Student: The target is an anti-sigma factor antagonist from Aliidiomarina: MSLTTEYANEGKQFIIHVSGRFDFSRVQEFRKSYDGMKESVRQVVIDFRKTEYIDSSGLGMLLNMRKSLGVDGRSYYLINCTASVRKVLDISRFDKLFVID

The starting nanobody, numbered sequentially along its chain, is: QVQLVESGGGLVQAGGSLRLSCAASERTVSRYDMGWFRQAPGKEREFVAAIRASSGSTDYADSVKGRFTISRDNNKNTISLQMNSLKPEDTAVYYCAAVRGRTSLRIIVLYDHWGQGTQVTVSS

The predicted pose of the binder on its target:
Amino acid sequence: MSLTTEYANEGKQFIIHVSGRFDFSRVQEFRKSYDGMKESVRQVVIDFRKTEYIDSSGLGMLLNMRKSLGVDGRSYYLINCTASVRKVLDISRFDKLFVID
Amino acid sequence: QVQLVESGGGLVQAGGSLRLSCAASERTVSRYDMGWFRQAPGKEREFVAAIRASSGSTDYADSVKGRFTISRDNNKNTISLQMNSLKPEDTAVYYCAAVRGRTSLRIIVLYDHWGQGTQVTVSS
């Protein structure tokens, strides 16, 4: 499995660990990863430590997740980005909507 | 290499106070953002408090605001957690943790270095 999830901070943090490519081939897997996420979650975290590639489809998947889960009382984090992934996020100004950490 | 050792845990009655200390290896407290986390039996580890190395600014979980105070002593290379008005719900293993180069201090998975923990038990 190239995508795993976990809760932390007494259910207030939800982490999705992504490996490999984050592109259109992962749309269904990514969407299902946050089905049934607890209402208590206040920080949604995407861990890109093992992510080698992201494209416009991947950016769209992040935007759709943020829209679906909502921003009232929730903040969104993209962490541990490789240089290549970080460059795509920076060019696309994702820092306006996500904390890139 | 960063090493962190907690001390000061014990048994205390509800309403009481306890002070935890975290001894850090050489120059850690001046260079690393540091925090306290806790884990009750059968529960996930949760954020308690953090202090920023650069500014000394602090952040606290809502459940401990006004009761707990994180502080640091750069000369002794320690951070402390003063815990007042303790409740049975504060019973947990308390962990000291350290990270650098991060914006967020509440996100548990960002912390690179952890102590082994000290037990705090609050009796009713």
């Amino acid at each position: 499995m190239s995508l795993t999830t976990e809760y932390a901070n007494e259910g207030k943090q939800f982490i999705i660990h992504v490996s490999g490519r984050f592109d259109f081939s992962r749309v269904q897997e990514f969407r299902k990863s946050y089905d049934g996420m607890k209402e208590s979650v206040r920080q949604v975290v995407i861990d890109f430590r093992k992510t080698e590639y992201i494209d416009s489809s991947g950016l769209g998947m992040l935007l759709n997740m943020r829209k679906s889960l909502g921003v009232d009382g929730r903040s969104y984090y993209l962490i541990n980005c490789t240089a290549s992934v970080r460059k795509v996020l920076d060019i696309s100004r994702f820092d306006k909507l996500f904390v890139i950490d | 290499q960063v090493q962190l050792v907690e001390s000061g845990g014990g048994l205390v009655q509800a309403g009481g106070s306890l002070r935890l200390s975290c001894a850090a290896s050489e120059r850690t407290v001046s260079r690393y953002d540091m925090g306290w986390f806790r884990q009750a039996p059968g529960k996930e580890r949760e954020f308690v408090a953090a202090i920023r190395a650069s500014s000394g600014s602090t952040d606290y979980a809502d459940s401990v605001k006004g009761r707990f105070t994180i502080s640091r002593d750069n000369n002794k290379n320690t951070i402390s957690l003063q815990m007042n008005s303790l409740k049975p719900e504060d019973t947990a293993v308390y962990y000291c943790a350290a990270v650098r180069g991060r914006t967020s201090l509440r996100i548990i998975v960002l912390y690179d270095h952890w102590g082994q923990g000290t037990q705090v038990t609050v009796s009713s």

Tutor: All structures here are computed models, and the binding outcomes are predictions drawn from them, not measurements.

Student: Following L110V, how does the binder compare with the starting design?

Tutor: It is predicted to bind worse, so the start remains the running best. L110, in the binder's CDR3, rests against the target's I79, which the shorter valine only grazes. Binder T103 picks up contact with target V99, but binder R102 and S104 each lose a hydrogen bond to target D101. Leucine's reach may help seat the loop.

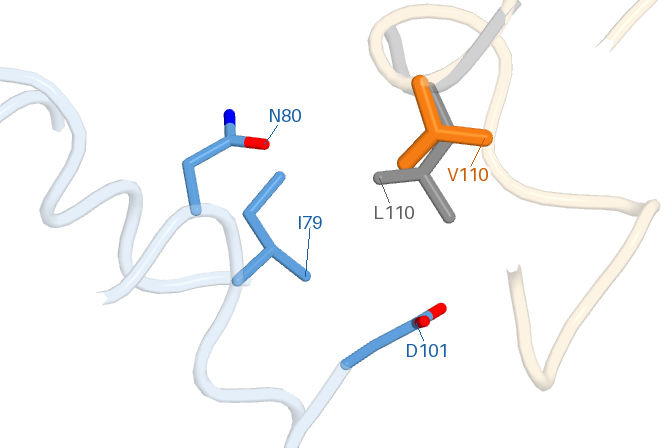
L110V beside target I79, N80 and D101, with the old side chain gray, the new one orange and target residues blue. These views use one predicted model apiece and draw its polar contacts as dashes; the text goes by what most predictions agree on, which may be fewer bonds.

Student: Suppose we swap in I107F. Is that an upgrade?

Tutor: No, a large predicted downgrade. I107, also in CDR3, nestles against the target's Q13, Q43, V45 and Y77. With phenylalanine, the complex cannot be modelled reliably. The rigid ring may not fit that patch of strands.

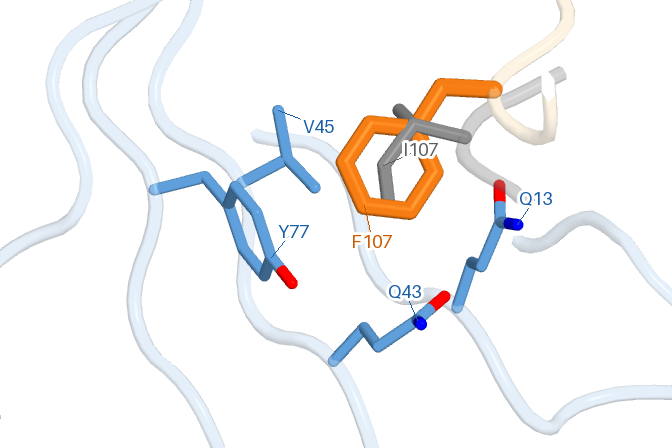
I107F with target Q13, Q43, V45 and Y77.

Student: Does G101K favour or disfavour binding?

Tutor: Neither, by prediction, so glycine stays. This CDR3 residue only brushes the target's D101, and lysine does the same. Despite their opposite charges, no salt bridge appears.

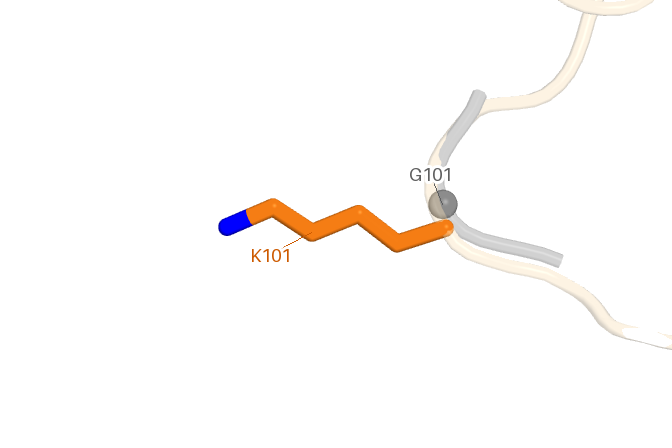
G101K, with no target residue close enough to show.

Student: True or false: I107R makes the binder weaker.

Tutor: True, it is predicted to be far weaker, with no dependable bound arrangement. A long, charged side chain probably suits the nonpolar surfaces of target V45 and Y77 poorly compared with compact isoleucine.

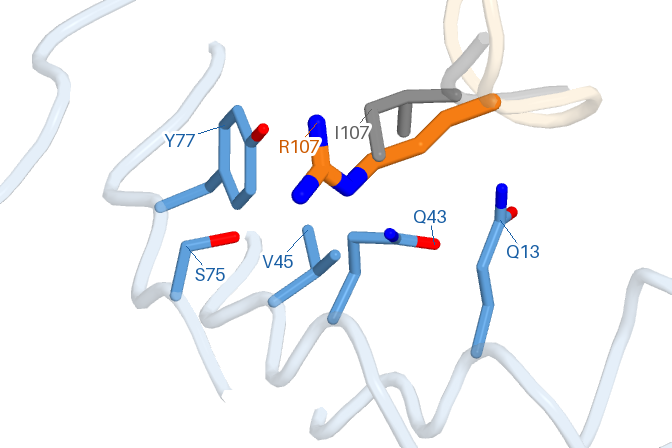
I107R laid onto the earlier design's pose, with target Q13, Q43, V45, S75 and Y77.

Student: Is the D33N mutant expected to keep, gain or lose binding?

Tutor: It is likely to gain, and it becomes the running best. Neither aspartate nor asparagine at this CDR1 position makes lasting contact with the target, though binder T103 adds a hydrogen bond to target D101. Removing the negative charge might help CDR3 settle, but any such effect is indirect.

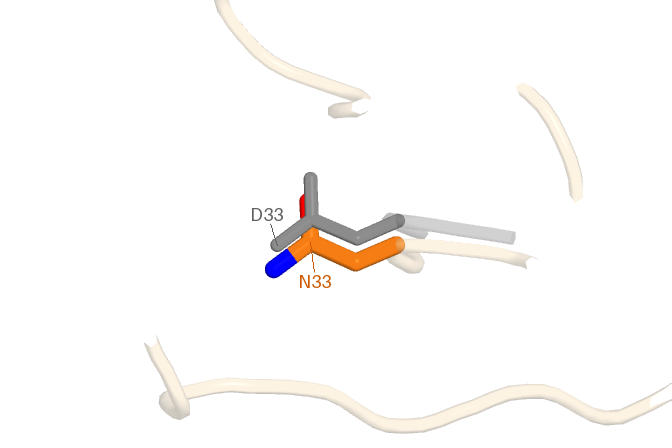
D33N, with no target residue near enough to draw.

Student: With D33N in place, is I108T enhancing, neutral or detrimental?

Tutor: Strongly detrimental in the prediction. In the starting model, this CDR3 isoleucine lies against target N9, and its backbone hydrogen-bonds to target Q13. The threonine mutant has no convincing docked position. Threonine could make the same backbone bond, so isoleucine's shape and nonpolar bulk may be what supports the loop.

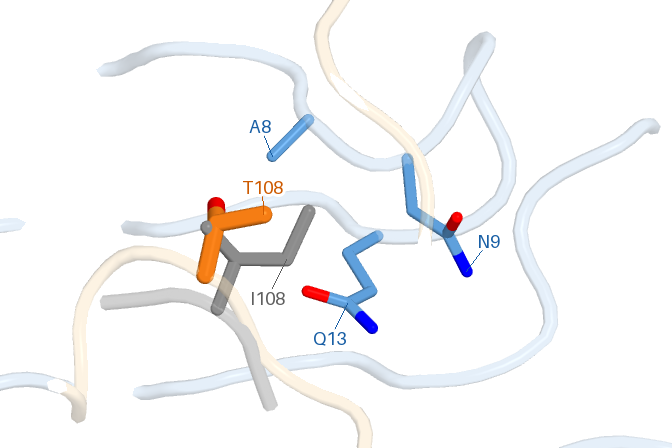
I108T laid onto the earlier design's pose, with target A8, N9 and Q13.

Student: How does R102A compare with the running best?

Tutor: Its predicted binding is far worse, and its placement becomes uncertain. R102 in CDR3 hydrogen-bonds to target N80 and to the backbone of target D101, and leans on D101 too. Alanine's methyl group can supply neither bond. Those contacts seem to outweigh any repulsion between arginine and the target's nearby R49.

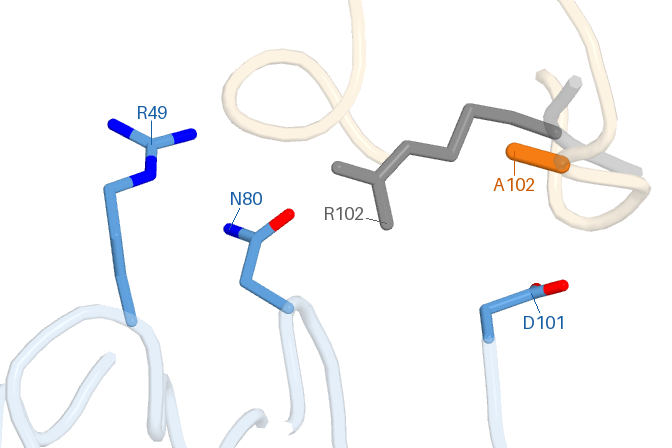
R102A with target R49, N80 and D101.

Student: Would S104Y be an upgrade?

Tutor: No, the models make it a steep downgrade, without a trustworthy complex. S104 in CDR3 sits against target Y77 and hydrogen-bonds to target D101 through both backbone and side chain. Tyrosine keeps a hydroxyl, but carries it on a ring that is probably too large here.

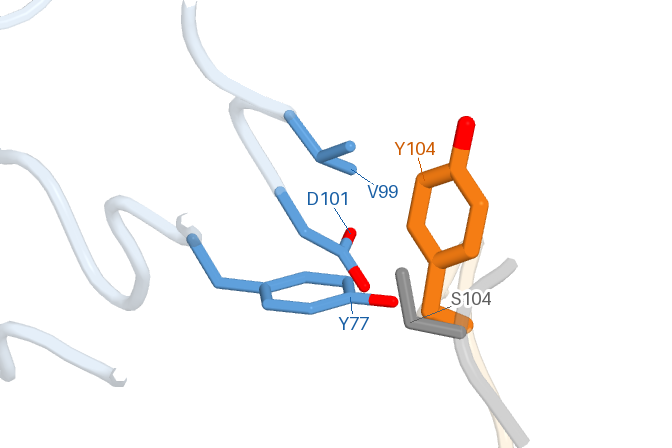
S104Y with target Y77, V99 and D101.

Student: Does the smaller S104D favour binding?

Tutor: It strongly disfavours predicted binding, and again no clear binding mode emerges. Aspartate would replace serine's hydrogen-bond donor with a negative charge beside the acidic target D101, so repulsion may add to a poor fit.

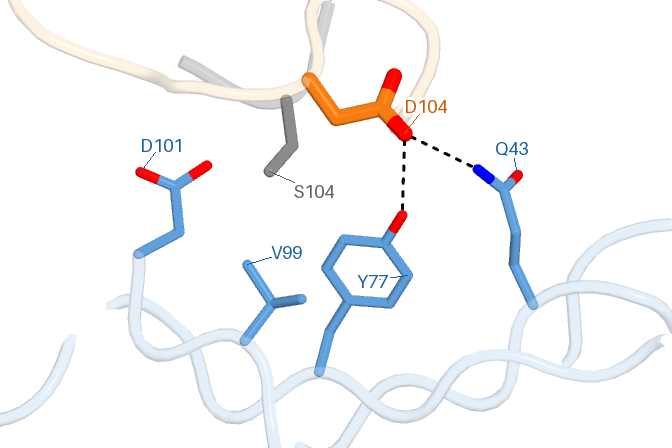
S104D with target Q43, Y77, V99 and D101.

Student: True or false: R102Y weakens binding.

Tutor: True, and the predicted loss is large, leaving the binder's position unresolved. Tyrosine offers bulk and a hydroxyl, but presumably cannot reach target N80 and D101 as arginine's flexible chain and several donors do. As with alanine, removing the like charge near target R49 does not compensate.

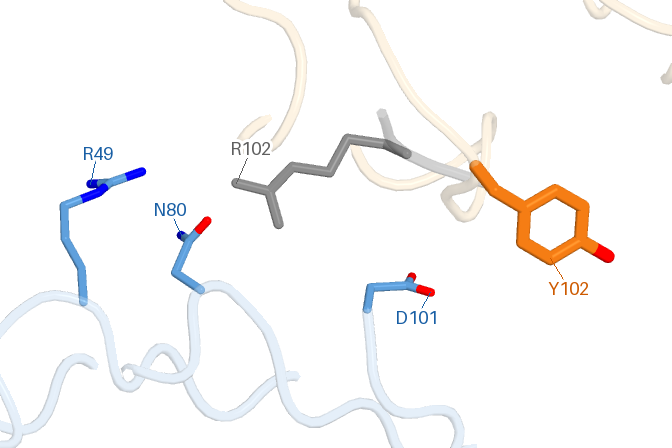
R102Y with target R49, N80 and D101.

Student: Should I107M keep, gain or lose binding?

Tutor: It is expected to lose a great deal, with no reliable fit to the target. Methionine is nonpolar and similar in volume, but longer and unbranched. The patch around target V45 and Y77 therefore seems to need isoleucine's shape as well as its hydrophobicity.

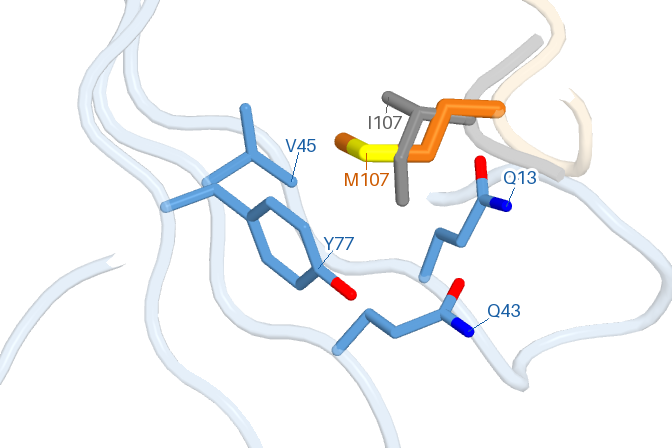
I107M with target Q13, Q43, V45 and Y77.

Student: How would you classify R52N?

Tutor: Enhancing, as predicted, so it joins D33N in the running best. This CDR2 position has no persistent target contact before or after. Elsewhere, the binder's framework E44 loses contact with target Y7 and A8, and binder T103 gives up its added hydrogen bond to target D101. The contacts do not explain the gain.

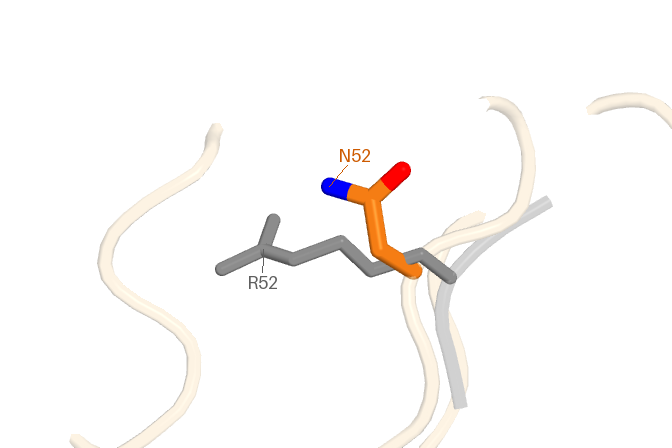
R52N, with no target residue close enough to show.

Student: Following I108M, how does the binder compare with that running best?

Tutor: It is predicted to bind worse. At this stage I108 holds only its backbone hydrogen bond to target Q13. Methionine keeps that and adds contact with target N9, but binder E44 loses a hydrogen bond to the backbone of target E10. The longer chain may disturb the neighbouring framework contact, although it is tolerated better than threonine was.

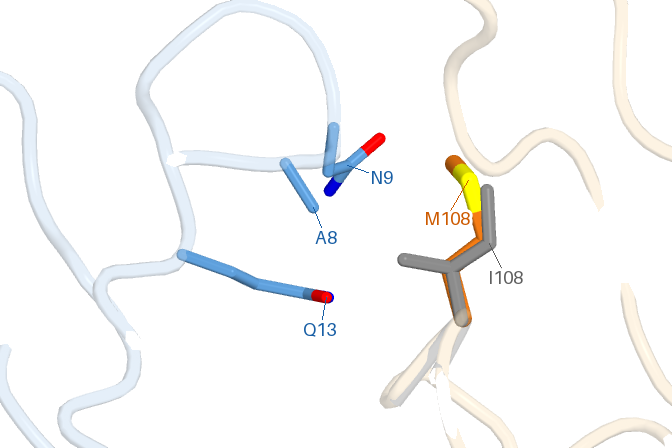
I108M with target A8, N9 and Q13.

Student: Is swapping in T103N an upgrade?

Tutor: More of a wash in the models, so threonine stays. This CDR3 residue now bonds to target D101 only through its backbone, which asparagine does equally well.

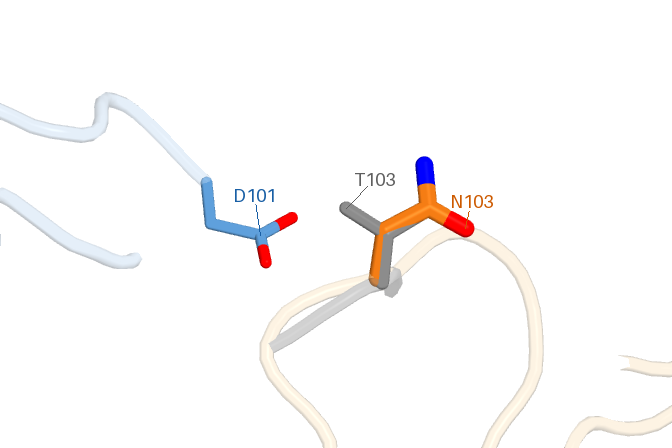
T103N with target D101.

Student: Does I107Y favour or disfavour binding?

Tutor: It heavily disfavours it in the prediction. Isoleucine's contacts with target Q43, V45 and Y77 give way to an uncertain complex. As with phenylalanine, the ring is probably the wrong shape, and the hydroxyl offers no apparent rescue.

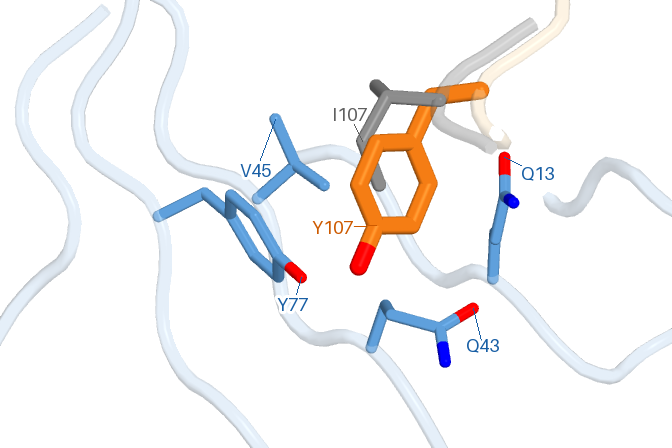
I107Y laid onto the earlier design's pose, with target Q13, Q43, V45 and Y77.

Student: True or false: S104R gives a weaker binder.

Tutor: True, much weaker by prediction, with no settled docking. Serine here touches target Y77 and D101 and keeps both hydrogen bonds to D101. Arginine would complement that residue's charge, yet it fares badly like tyrosine and aspartate, suggesting room for only a small side chain.

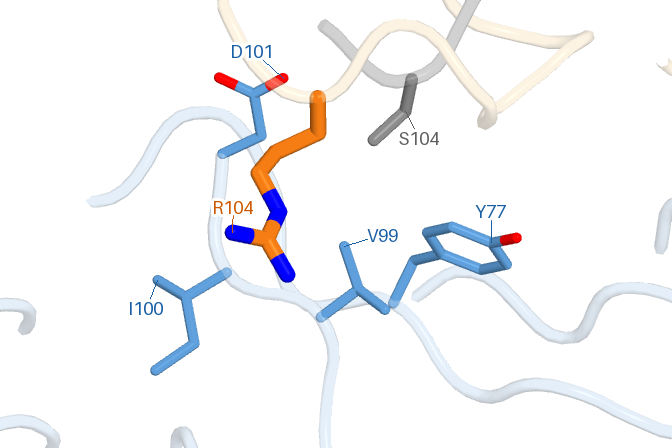
S104R with target Y77, V99, I100 and D101.

Student: Is T103S likely to keep, gain or lose binding?

Tutor: It is likely to keep it, and the running best is unchanged. Serine preserves the backbone hydrogen bond to target D101, so threonine's methyl group appears dispensable.

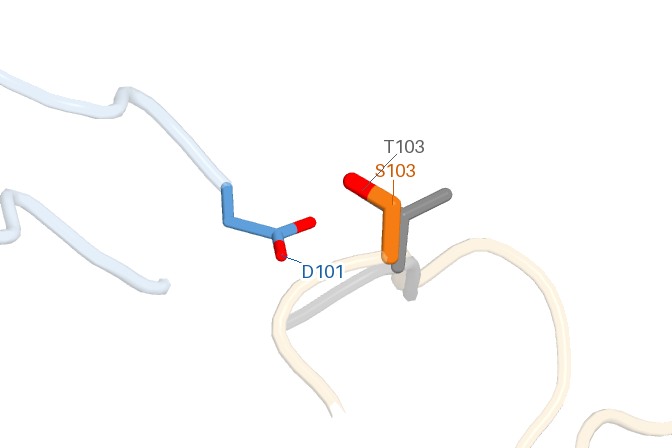
T103S with target D101.

Student: With D33N and R52N both present, is L110V enhancing, neutral or detrimental?

Tutor: Severely detrimental in the prediction, more so than on the starting design. Valine does lie against target I79 this time, and binder I107 regains contact with target Q13, but binder R102 again loses its hydrogen bond to the backbone of target D101. Shortening residue 110 may shift the loop, though the contacts do not explain the larger penalty.

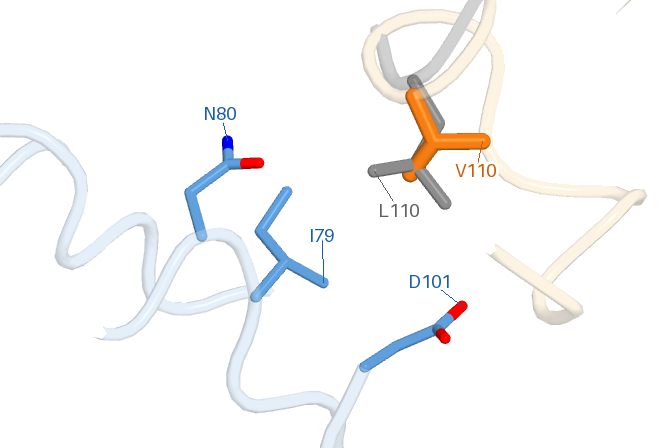
L110V with target I79, N80 and D101.

Student: Which design is best overall?

Tutor: The one carrying D33N and R52N, which has a confidently modelled interface and is predicted to bind far better than the start: QVQLVESGGGLVQAGGSLRLSCAASERTVSRYNMGWFRQAPGKEREFVAAINASSGSTDYADSVKGRFTISRDNNKNTISLQMNSLKPEDTAVYYCAAVRGRTSLRIIVLYDHWGQGTQVTVSS

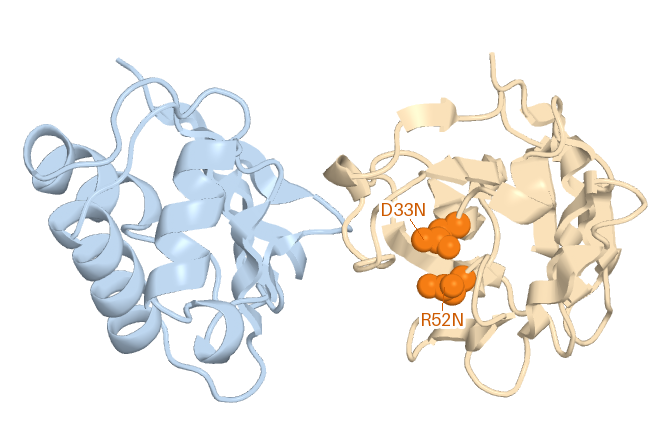
The whole final complex, with the target pale blue, the binder pale orange and side chains that differ from the start as orange spheres.

Student: What does this target want from a binder?

Tutor: The predictions favour a closely fitted CDR3. They favour arginine at binder position 102, bonding to target N80 and D101, and a small hydrogen-bonding serine at 104, beside target Y77 and D101. The nonpolar stretch does best with I107 against target Q43, V45 and Y77, I108 with its backbone bonded to target Q13, and L110 reaching target I79.

Binder V109 also meets target I15, the backbone of binder R106 bonds to target Q13, and framework residues 43 to 47 hold the target's N9 to G11 loop, though no substitution tests these.

Binder position 103 accepts threonine, serine or asparagine, and 101 accepts lysine without benefit. Both predicted gains come from replacing charged residues with asparagine at 33 and 52, outside the steady contacts, for reasons that remain unclear.

The models argue against replacing R102, enlarging or charging 104, putting rings or long chains at 107, using threonine or methionine at 108, and shortening 110.